# Antibody Design Against a TusA Family Sulfurtransferase

The target is a sulfurtransferase TusA family protein from a Gammaproteobacteria bacterium.

Target sequence: MNPDKNTLDTIGLLCPIPLIRAQDFVRELAPGTKFLLLASDPGVYYDIPAWCRMHGHELVSVEETQSECVIQMWIQTANKA

Starting antibody Fv, numbered sequentially along each chain: VH: EVQLQESGAELVRPGTSVKMSCKAAGYTFTVTFIGWVKQRPGHGLEWIGDILVKHSYTNYNEKFKGKATLTADTSSSTAYMQLSSLTSEDSALYYCARLSIILGDALAYWGQGTLVTVSA VL: DIVMTQSPASLSASVGETVTITCRASENIDKFLTWYQQKQGKSPQLLVYNANNLFEGVPSRFSGSGSGTQFSLKINSLQPEDFGSYYCQHRDYYLSTFGTGTKLEIK

The predicted pose of the binder on its target:
């Protein structure tokens, strides 16, 4: 587990802010890097998959906690061609 | 494994409403989006709309706004579709399907369909 | 609204032949295209997502290709179970549109 360095916490932020933060976050990551997006706004279920498809990122997995409604998205950044 | 069970066939009169169900039974690790699709003979597949069950967020095909109403019961992961003001053009097979956001928003798992027949 | 047009609308072929079905989008949809198969009397089934990714359990004789406005589904060495209808679908954000469909019949 690689906490804080590859985790982007957007809990409490409303869309489109989690997407904007994710766009900035991936600028600092090497190609093919996995990171965890934490969110609480269900709008990320729409924004993030579309963003991944547009930029060649892979949405690896999505989970949501039952009691706290924390959305967890594992994303792998695009491999440069 | 995700399985979708749709409610049974409906024979209904014009001008009435019908409500059908789609129960998603599966493992707890992914959020359930349920899409609804209409199929009439000769008309192919038509997207009606989808709902994020746990959060009740809906999107509708503009053609079905006012015709279809999507709802959900979050405690049982069951989605519902109500069709109102029925006409013969609403006679069709109606599918629910689980939309998978990790598979490019594809409808990955489909129910067996609910046949609705609107007859005077 | 984006219009998805499939061609041909109907196609007759023999077991063992290779066929190609096309889907044309009225505007650039990048790779946001999905293919489904519907056998007679059955529910649709996912074949290909994001233009060229084969869904689990789909035979390798199926392949998808294309981007932008022109997409193809190729079926190598047709088997008896491949006859039925094929639909493409585009979804972008909150909107979804199915193609017009292609019926693949046994010659």
């Amino acid at each position: 587990m690689n906490p804080d360095k590859n985790t982007l916490d957007t809990i409490g932020l409303l869309c489109p802010i989690p997407l904007i933060r994710a766009q900035d976050f991936v600028r600092e990551l090497a190609p093919g890097t996995k990171f965890l997006l934490l969110a609480s706004d269900p709008g990320v279920y729409y924004d993030i998959p579309a963003w991944c498809r547009m930029h060649g990122h892979e949405l690896v997995s999505v989970e949501e906690t039952q009691s706290e409604c924390v959305i967890q998205m594992w994303i792998q950044t695009a491999n440069k061609a | 494994e995700v399985q979708l069970q749709e409610s049974g066939a409906e024979l209904v009169r014009p001008g009435t409403s019908v409500k059908m169900s789609c129960k998603a039974a599966g493992y707890t690790f992914t959020v359930t989006f349920i899409g609804w699709v209409k199929q009439r003979p000769g008309h192919g597949l038509e997207w009606i709309g989808d709902i994020l069950v746990k959060h009740s967020y809906t999107n509708y095909n503009e053609k079905f706004k006012g015709k279809a109403t999507l709802t959900a019961d979050t405690s049982s992961s069951t989605a519902y579709m109500q069709l109102s003001s029925l006409t013969s053009e609403d006679s069709a097979l109606y599918y629910c399907a689980r939309l998978s956001i990790i598979l490019g928003d594809a409808l990955a798992y489909w129910g067996q369909g609910t046949l609705v027949t609107v007859s005077a | 609204d984006i219009v998805m047009t499939q061609s041909p609308a109907s196609l007759s072929a023999s077991v063992g032949e290779t066929v190609t079905i096309t889907c044309r989008a009225s505007e650039n949809i990048d790779k946001f295209l999905t293919w489904y198969q519907q056998k007679q009397g059955k529910s649709p089934q996912l074949l290909v997502y994001n233009a060229n990714n084969l869904f689990e359990g789909v035979p390798s004789r199926f392949s998808g290709s294309g981007s932008g406005t022109q997409f193809s589904l190729k079926i190598n060495s047709l088997q008896p179970e491949d006859f039925g209808s094929y639909y493409c679908q585009h979804r972008d954000y909150y909107l979804s549109t199915f193609g017009t469909g292609t019926k693949l019949e046994i010659k």

Every structure and binding effect described here is computed, not measured.

## Step 1

Problem: What does heavy His55→Arg, in CDR-H2, do to the starting design?

Solution: It is predicted to weaken binding greatly. Histidine packs against target Pro42 and hydrogen-bonds to target Glu64, whereas the mutant cannot be placed reliably. Arginine's charge could suit a glutamate, but its long chain may fit poorly where a compact ring sits. The starting design remains the running best.

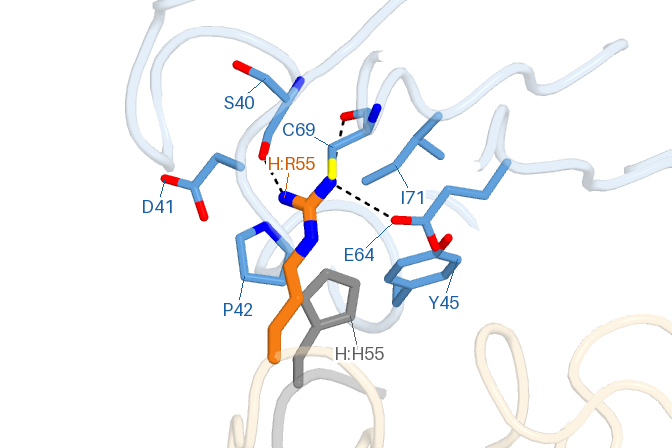
Heavy His55→Arg near target Pro42 and Glu64, with the old side chain gray, the new one orange and target residues blue. Each close-up shows one of several predicted models, with close polar atoms joined by dashes; the text goes by what most predictions agree on, which may be fewer bonds.

## Step 2

Problem: How does heavy Lys54→Arg, one position earlier, fare?

Solution: It is expected to help, and becomes the running best. Arginine keeps lysine's salt bridge to target Glu64 and its hydrogen bond to the backbone of target Thr65, and adds one to the backbone of target Gln66. Its broad guanidinium group probably serves these neighboring acceptors better than a single amine.

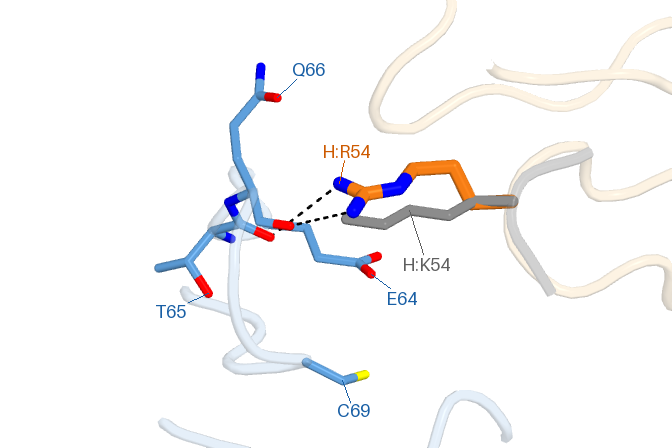
Heavy Lys54→Arg with target Glu64, Thr65 and Gln66.

## Step 3

Problem: What follows from light Phe32→Ser, in CDR-L1?

Solution: The result is a large predicted loss, and the mutation is dropped. The phenylalanine ring lies against Arg53 on a target helix. Losing that support may matter in this background, but the mutant has no dependable pose to confirm it.

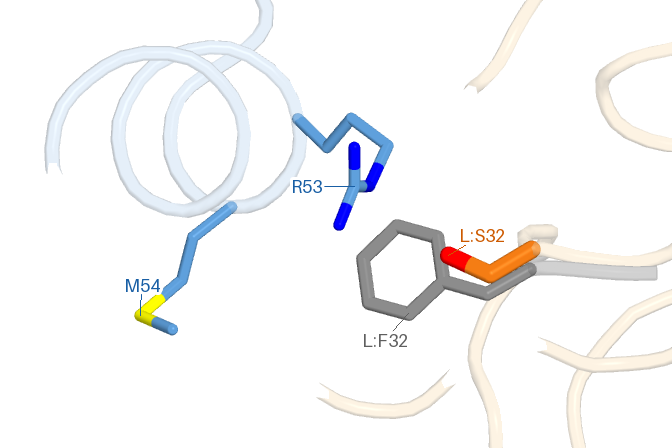
Light Phe32→Ser, laid onto the earlier pose, with target Arg53 and Met54.

## Step 4

Problem: What if heavy Leu52→Gly (CDR-H2), light Phe32→Tyr and light Asn50→Leu (CDR-L2) come together?

Solution: This variant is far less likely to bind, by the model, and is discarded. Glycine removes a side chain that packs on target Tyr45, while both light mutations alter the surroundings of target Arg53, which light Asn50 only grazes. With the new pose uncertain, no single mutation can be blamed.

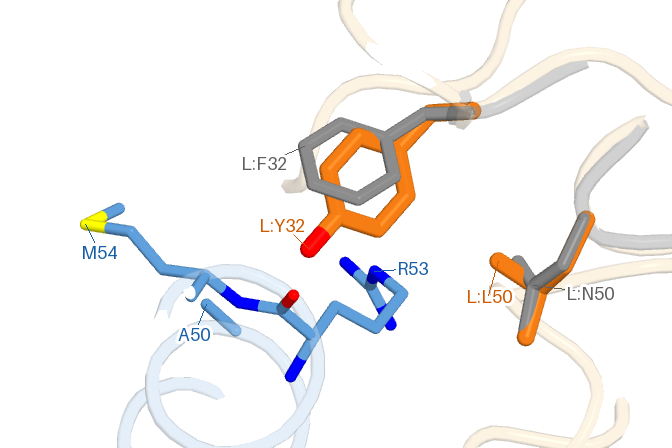
Light Phe32→Tyr and Asn50→Leu, laid onto the earlier pose, with target Ala50, Arg53 and Met54.

## Step 5

Problem: How do heavy Arg54→Tyr, light Phe32→Tyr and light Asn50→Trp fare together?

Solution: They are predicted to be very harmful, so the running best stands. Tyrosine cannot form arginine's salt bridge with target Glu64, and larger rings may crowd target Arg53. Both explanations are tentative, since no trustworthy complex emerges.

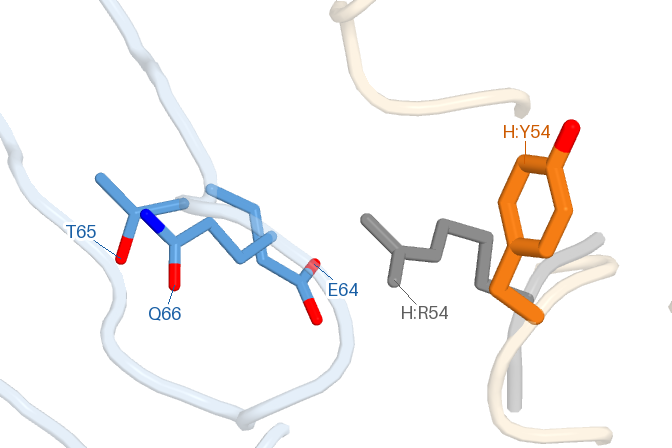
Heavy Arg54→Tyr with target Glu64, Thr65 and Gln66.

## Step 6

Problem: What comes of heavy Leu52→Val, heavy Ile102→Leu (CDR-H3) and light Phe32→Ser?

Solution: Together they are predicted to strengthen binding, and all are kept. Heavy Val52 still packs on target Tyr45, heavy Leu102 touches target Ser61 as well as Leu59, and light Ser32 hydrogen-bonds to target Arg53. Elsewhere, heavy Asp50 gains packing and a hydrogen bond with target Tyr46, and heavy Arg54 reaches target Cys69. The same serine fared badly alone, so its effect appears to depend on the accompanying mutations.

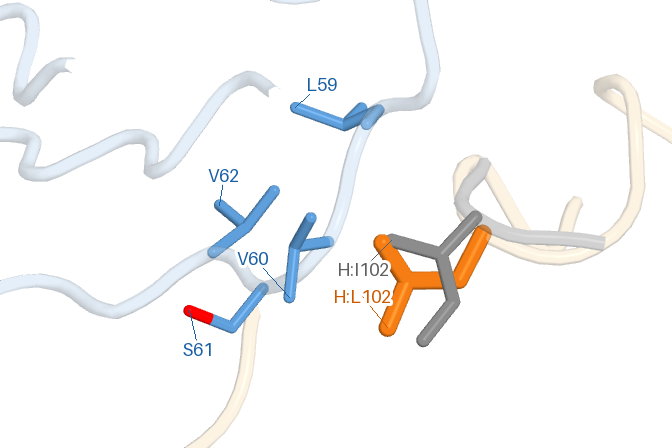
Heavy Ile102→Leu with target Leu59, Val60, Ser61 and Val62.

## Step 7

Problem: What is the effect of heavy Asp50→Met and Asn59→Leu (CDR-H2) with heavy Asp105→Tyr (CDR-H3)?

Solution: They are expected to hurt badly, and none is kept. Heavy Asp50 and Asn59 both contact target Tyr46, the aspartate with a hydrogen bond, while heavy Asp105 forms a salt bridge with target Arg53. Removing polar partners at both sites is a plausible cause, though the variant's placement is unresolved.

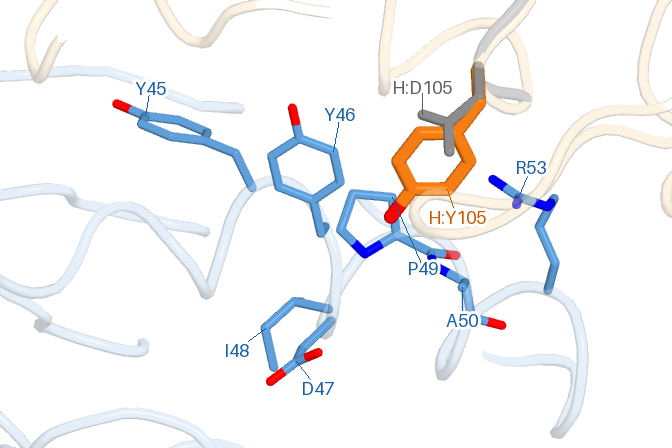
Heavy Asp105→Tyr, laid onto the earlier pose, with target Tyr46, Pro49, Ala50 and Arg53.

## Step 8

Problem: Where do heavy Arg54→Gly, heavy Tyr57→Asn (CDR-H2) and light Ser32→Lys lead?

Solution: They bring a large predicted loss and are set aside. Glycine gives up arginine's bonds to target Glu64, Thr65 and Gln66. Asparagine replaces a ring covering target Pro42, Gly43 and Tyr46, and lysine brings positive charge near target Arg53. Any of these could contribute, and there is no reliable pose to inspect.

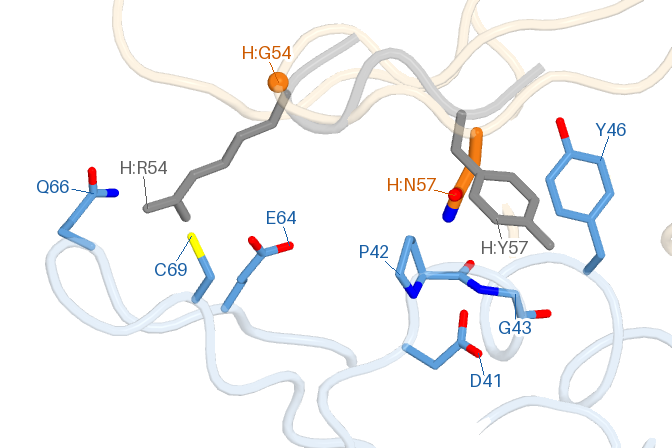
Heavy Arg54→Gly and Tyr57→Asn, laid onto the earlier pose, with target Pro42, Tyr46, Glu64 and Gln66.

## Step 9

Problem: What does light Asp30→Ser, in CDR-L1, do?

Solution: It is predicted to be helpful and joins the running best. Aspartate only brushes target Met54, and serine only brushes target Arg53. Across the interface, heavy Thr30 gains a hydrogen bond to target Glu63, but the local contacts do not explain the gain.

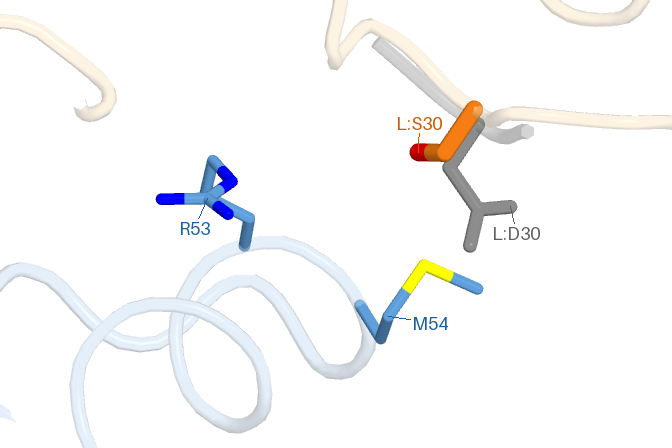
Light Asp30→Ser with target Arg53 and Met54.

## Step 10

Problem: What happens with heavy Asp50→Gly alone?

Solution: Predicted binding weakens sharply, and aspartate stays. Glycine cannot supply its side-chain packing or hydrogen bonding to target Tyr46, and the pose becomes uncertain. This isolated mutation suggests that the aspartate matters, although glycine may also loosen the antibody's own structure.

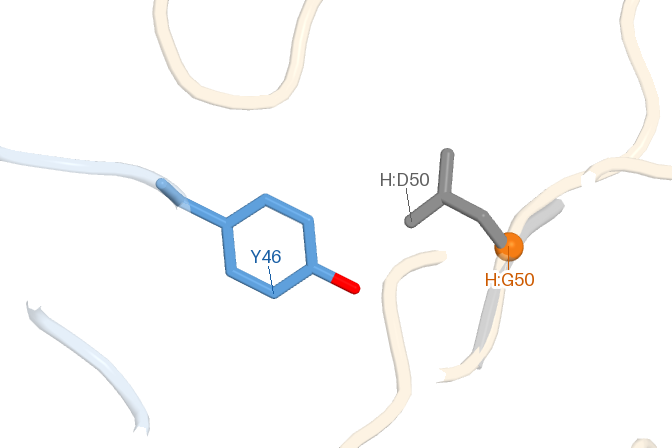
Heavy Asp50→Gly with target Tyr46.

## Step 11

Problem: How does light Asp92→Glu, in CDR-L3, compare?

Solution: It is predicted to be harmless but no improvement, so it is not adopted. Either acid makes only glancing contact with target Ala50 and Arg53. The bond from heavy Thr30 to target Glu63 disappears, suggesting that it contributes little.

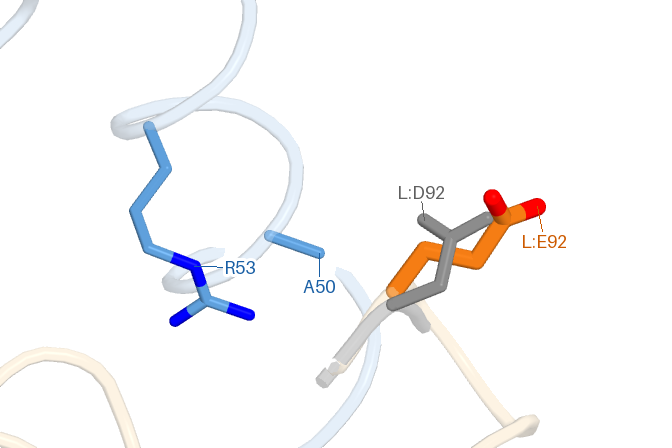
Light Asp92→Glu with target Ala50 and Arg53.

## Step 12

Problem: What results from heavy Val31→Ile (CDR-H1) with light Arg91→Lys and Tyr94→Ser (CDR-L3)?

Solution: The combination is expected to hurt and is not kept. Isoleucine extends the packing from target Tyr45 to Val62 and Glu63, and lysine preserves a backbone hydrogen bond with target Arg53. Serine, however, loses tyrosine's packing on target Tyr46 and its hydrogen bond to target Asp47, while light Tyr93 leaves target Trp51. The missing ring is a likely culprit, though it is not tested alone.

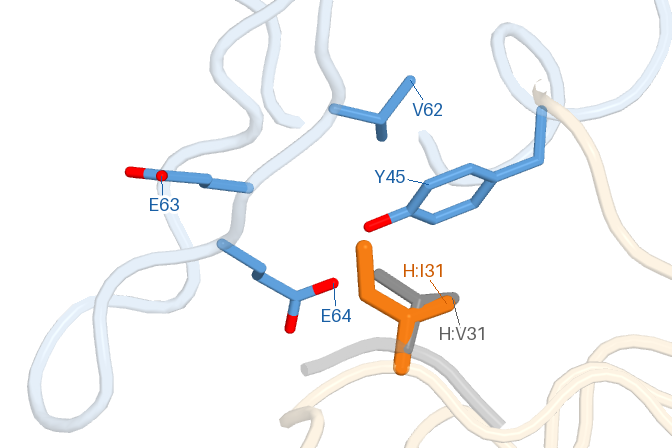
Heavy Val31→Ile with target Tyr45, Val62, Glu63 and Glu64.

## Step 13

Problem: And what results from heavy Val31→Ile with heavy Phe33→Ile (CDR-H1) and light Asp92→Leu?

Solution: This variant is more likely to bind, by the model, and becomes the running best. Heavy Ile31 spans target Tyr45, Val62, Glu63 and Glu64. Heavy Ile33 keeps target Tyr45 but leaves Tyr46, which heavy Val52 now touches. Light Leu92 finds a nonpolar partner in target Met54. Better packing may outweigh the hydrogen bonds lost from heavy Thr30 to target Glu63 and from light Tyr94 to target Asp47, but the credit belongs to the set.

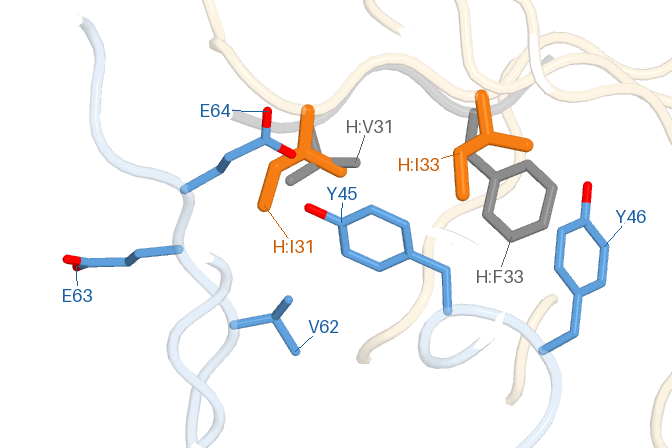
Heavy Val31→Ile and Phe33→Ile with target Tyr45, Tyr46, Val62, Glu63 and Glu64.

## Step 14

Problem: What does light Ser32→Trp do?

Solution: It is predicted to be harmful, so serine remains. Tryptophan packs on target Arg53 in place of serine's hydrogen bond. Light Arg91 also loses its backbone hydrogen bond with that arginine, light Ser30 leaves target Met54, and light Tyr93 leaves target Trp51. The bulky ring probably displaces its neighbors.

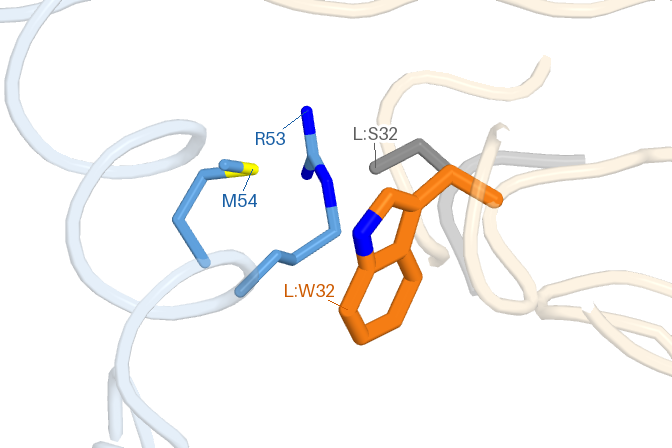
Light Ser32→Trp with target Arg53 and Met54.

## Step 15

Problem: How does heavy Arg54→Ile fare?

Solution: It is predicted to weaken binding and is dropped. Isoleucine still packs on target Glu64 but forms neither the salt bridge nor the bonds to the backbone of target Thr65 and Gln66. Heavy positions 54 and 55 both lose target Cys69. New packing between light Ser32 and target Arg53 apparently cannot compensate.

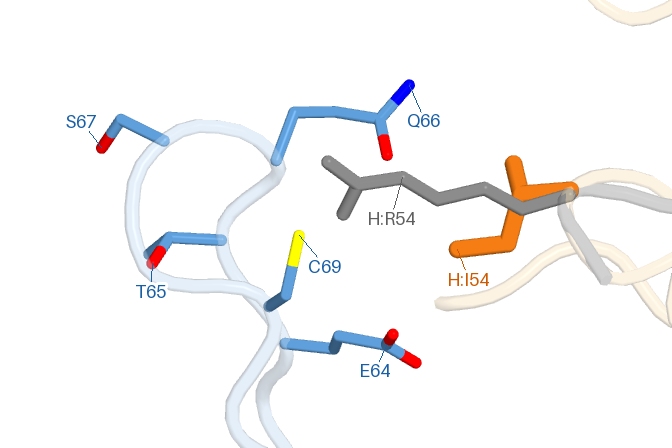
Heavy Arg54→Ile with target Glu64, Thr65, Gln66 and Cys69.

## Step 16

Problem: What follows from heavy Thr30→Asp (CDR-H1), Ile33→Val and Asn59→Arg?

Solution: The outcome is a predicted loss, leaving the running best unchanged. Aspartate loses threonine's faint contact with target Glu64, valine loses target Tyr45, and arginine keeps packing on target Tyr46. Heavy Asp50 trades its hydrogen bond with that tyrosine for one involving backbone, and heavy Tyr57 gains a similar bond. Thinner packing, or an added acid near the target's glutamates, could be responsible.

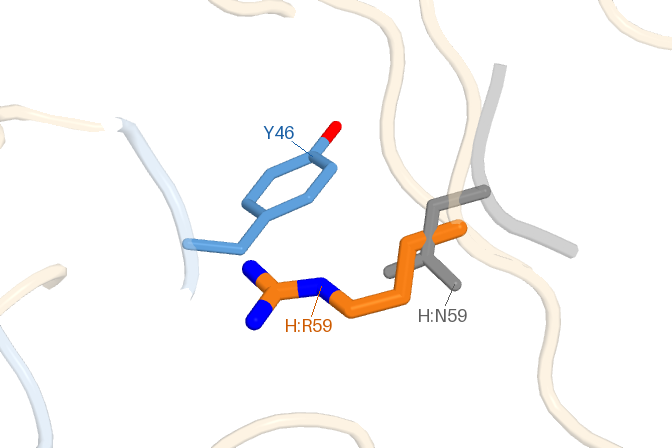
Heavy Asn59→Arg with target Tyr46.

## Step 17

Problem: What is the effect of light Tyr93→Phe, in CDR-L3?

Solution: Predicted binding is essentially unchanged, and tyrosine is retained. Both rings pack on target Asp47 and Ala50, with phenylalanine touching target Met54 instead of Trp51. The hydroxyl appears dispensable.

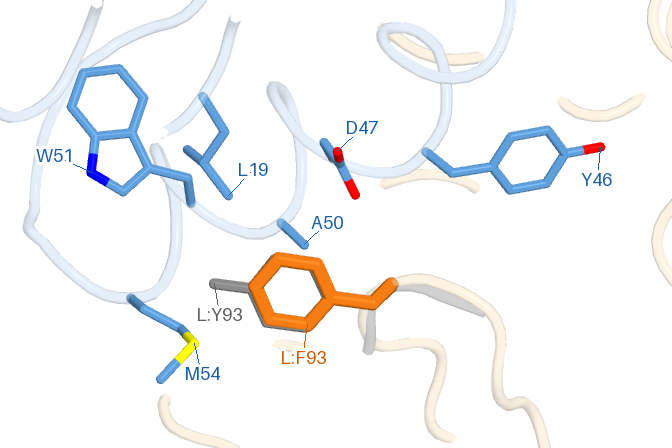
Light Tyr93→Phe with target Asp47, Ala50, Trp51 and Met54.

## What the target wants

The overall best comes from step 13 and is predicted to bind far better than the start, with a confidently modelled interface. It carries heavy Val31→Ile, Phe33→Ile, Leu52→Val, Lys54→Arg and Ile102→Leu, and light Asp30→Ser, Phe32→Ser and Asp92→Leu.

Final design: VH: EVQLQESGAELVRPGTSVKMSCKAAGYTFTITIIGWVKQRPGHGLEWIGDIVVRHSYTNYNEKFKGKATLTADTSSSTAYMQLSSLTSEDSALYYCARLSILLGDALAYWGQGTLVTVSA VL: DIVMTQSPASLSASVGETVTITCRASENISKSLTWYQQKQGKSPQLLVYNANNLFEGVPSRFSGSGSGTQFSLKINSLQPEDFGSYYCQHRLYYLSTFGTGTKLEIK

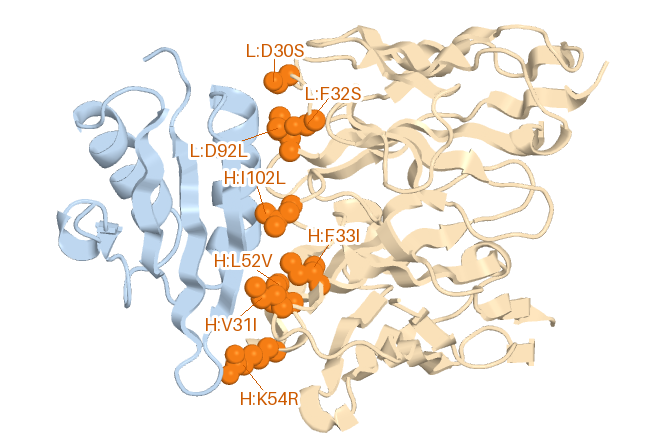
The final complex, with the target pale blue, the antibody pale orange and the side chains that differ from the start as orange spheres.

The predictions favor arginine at heavy 54 and histidine at heavy 55 for target Glu64 and its neighbors. Around target Tyr46, they favor heavy Asp50 as a hydrogen-bond partner, with rings at heavy 57 and light 94. Aliphatic side chains at heavy 31, 33, 52, 101 and 102 cover target Tyr45 and the nearby strand.

At target Arg53, the favored arrangement combines the heavy Asp105 salt bridge with a small, polar light Ser32, which is accepted only alongside other mutations. Nearby, light Ser30 and Leu92 meet target Met54, and either tyrosine or phenylalanine serves at light 93.

The predictions argue against removing the charge at heavy 54, putting arginine at heavy 55 or glycine at heavy 50, and crowding light 32 with tryptophan.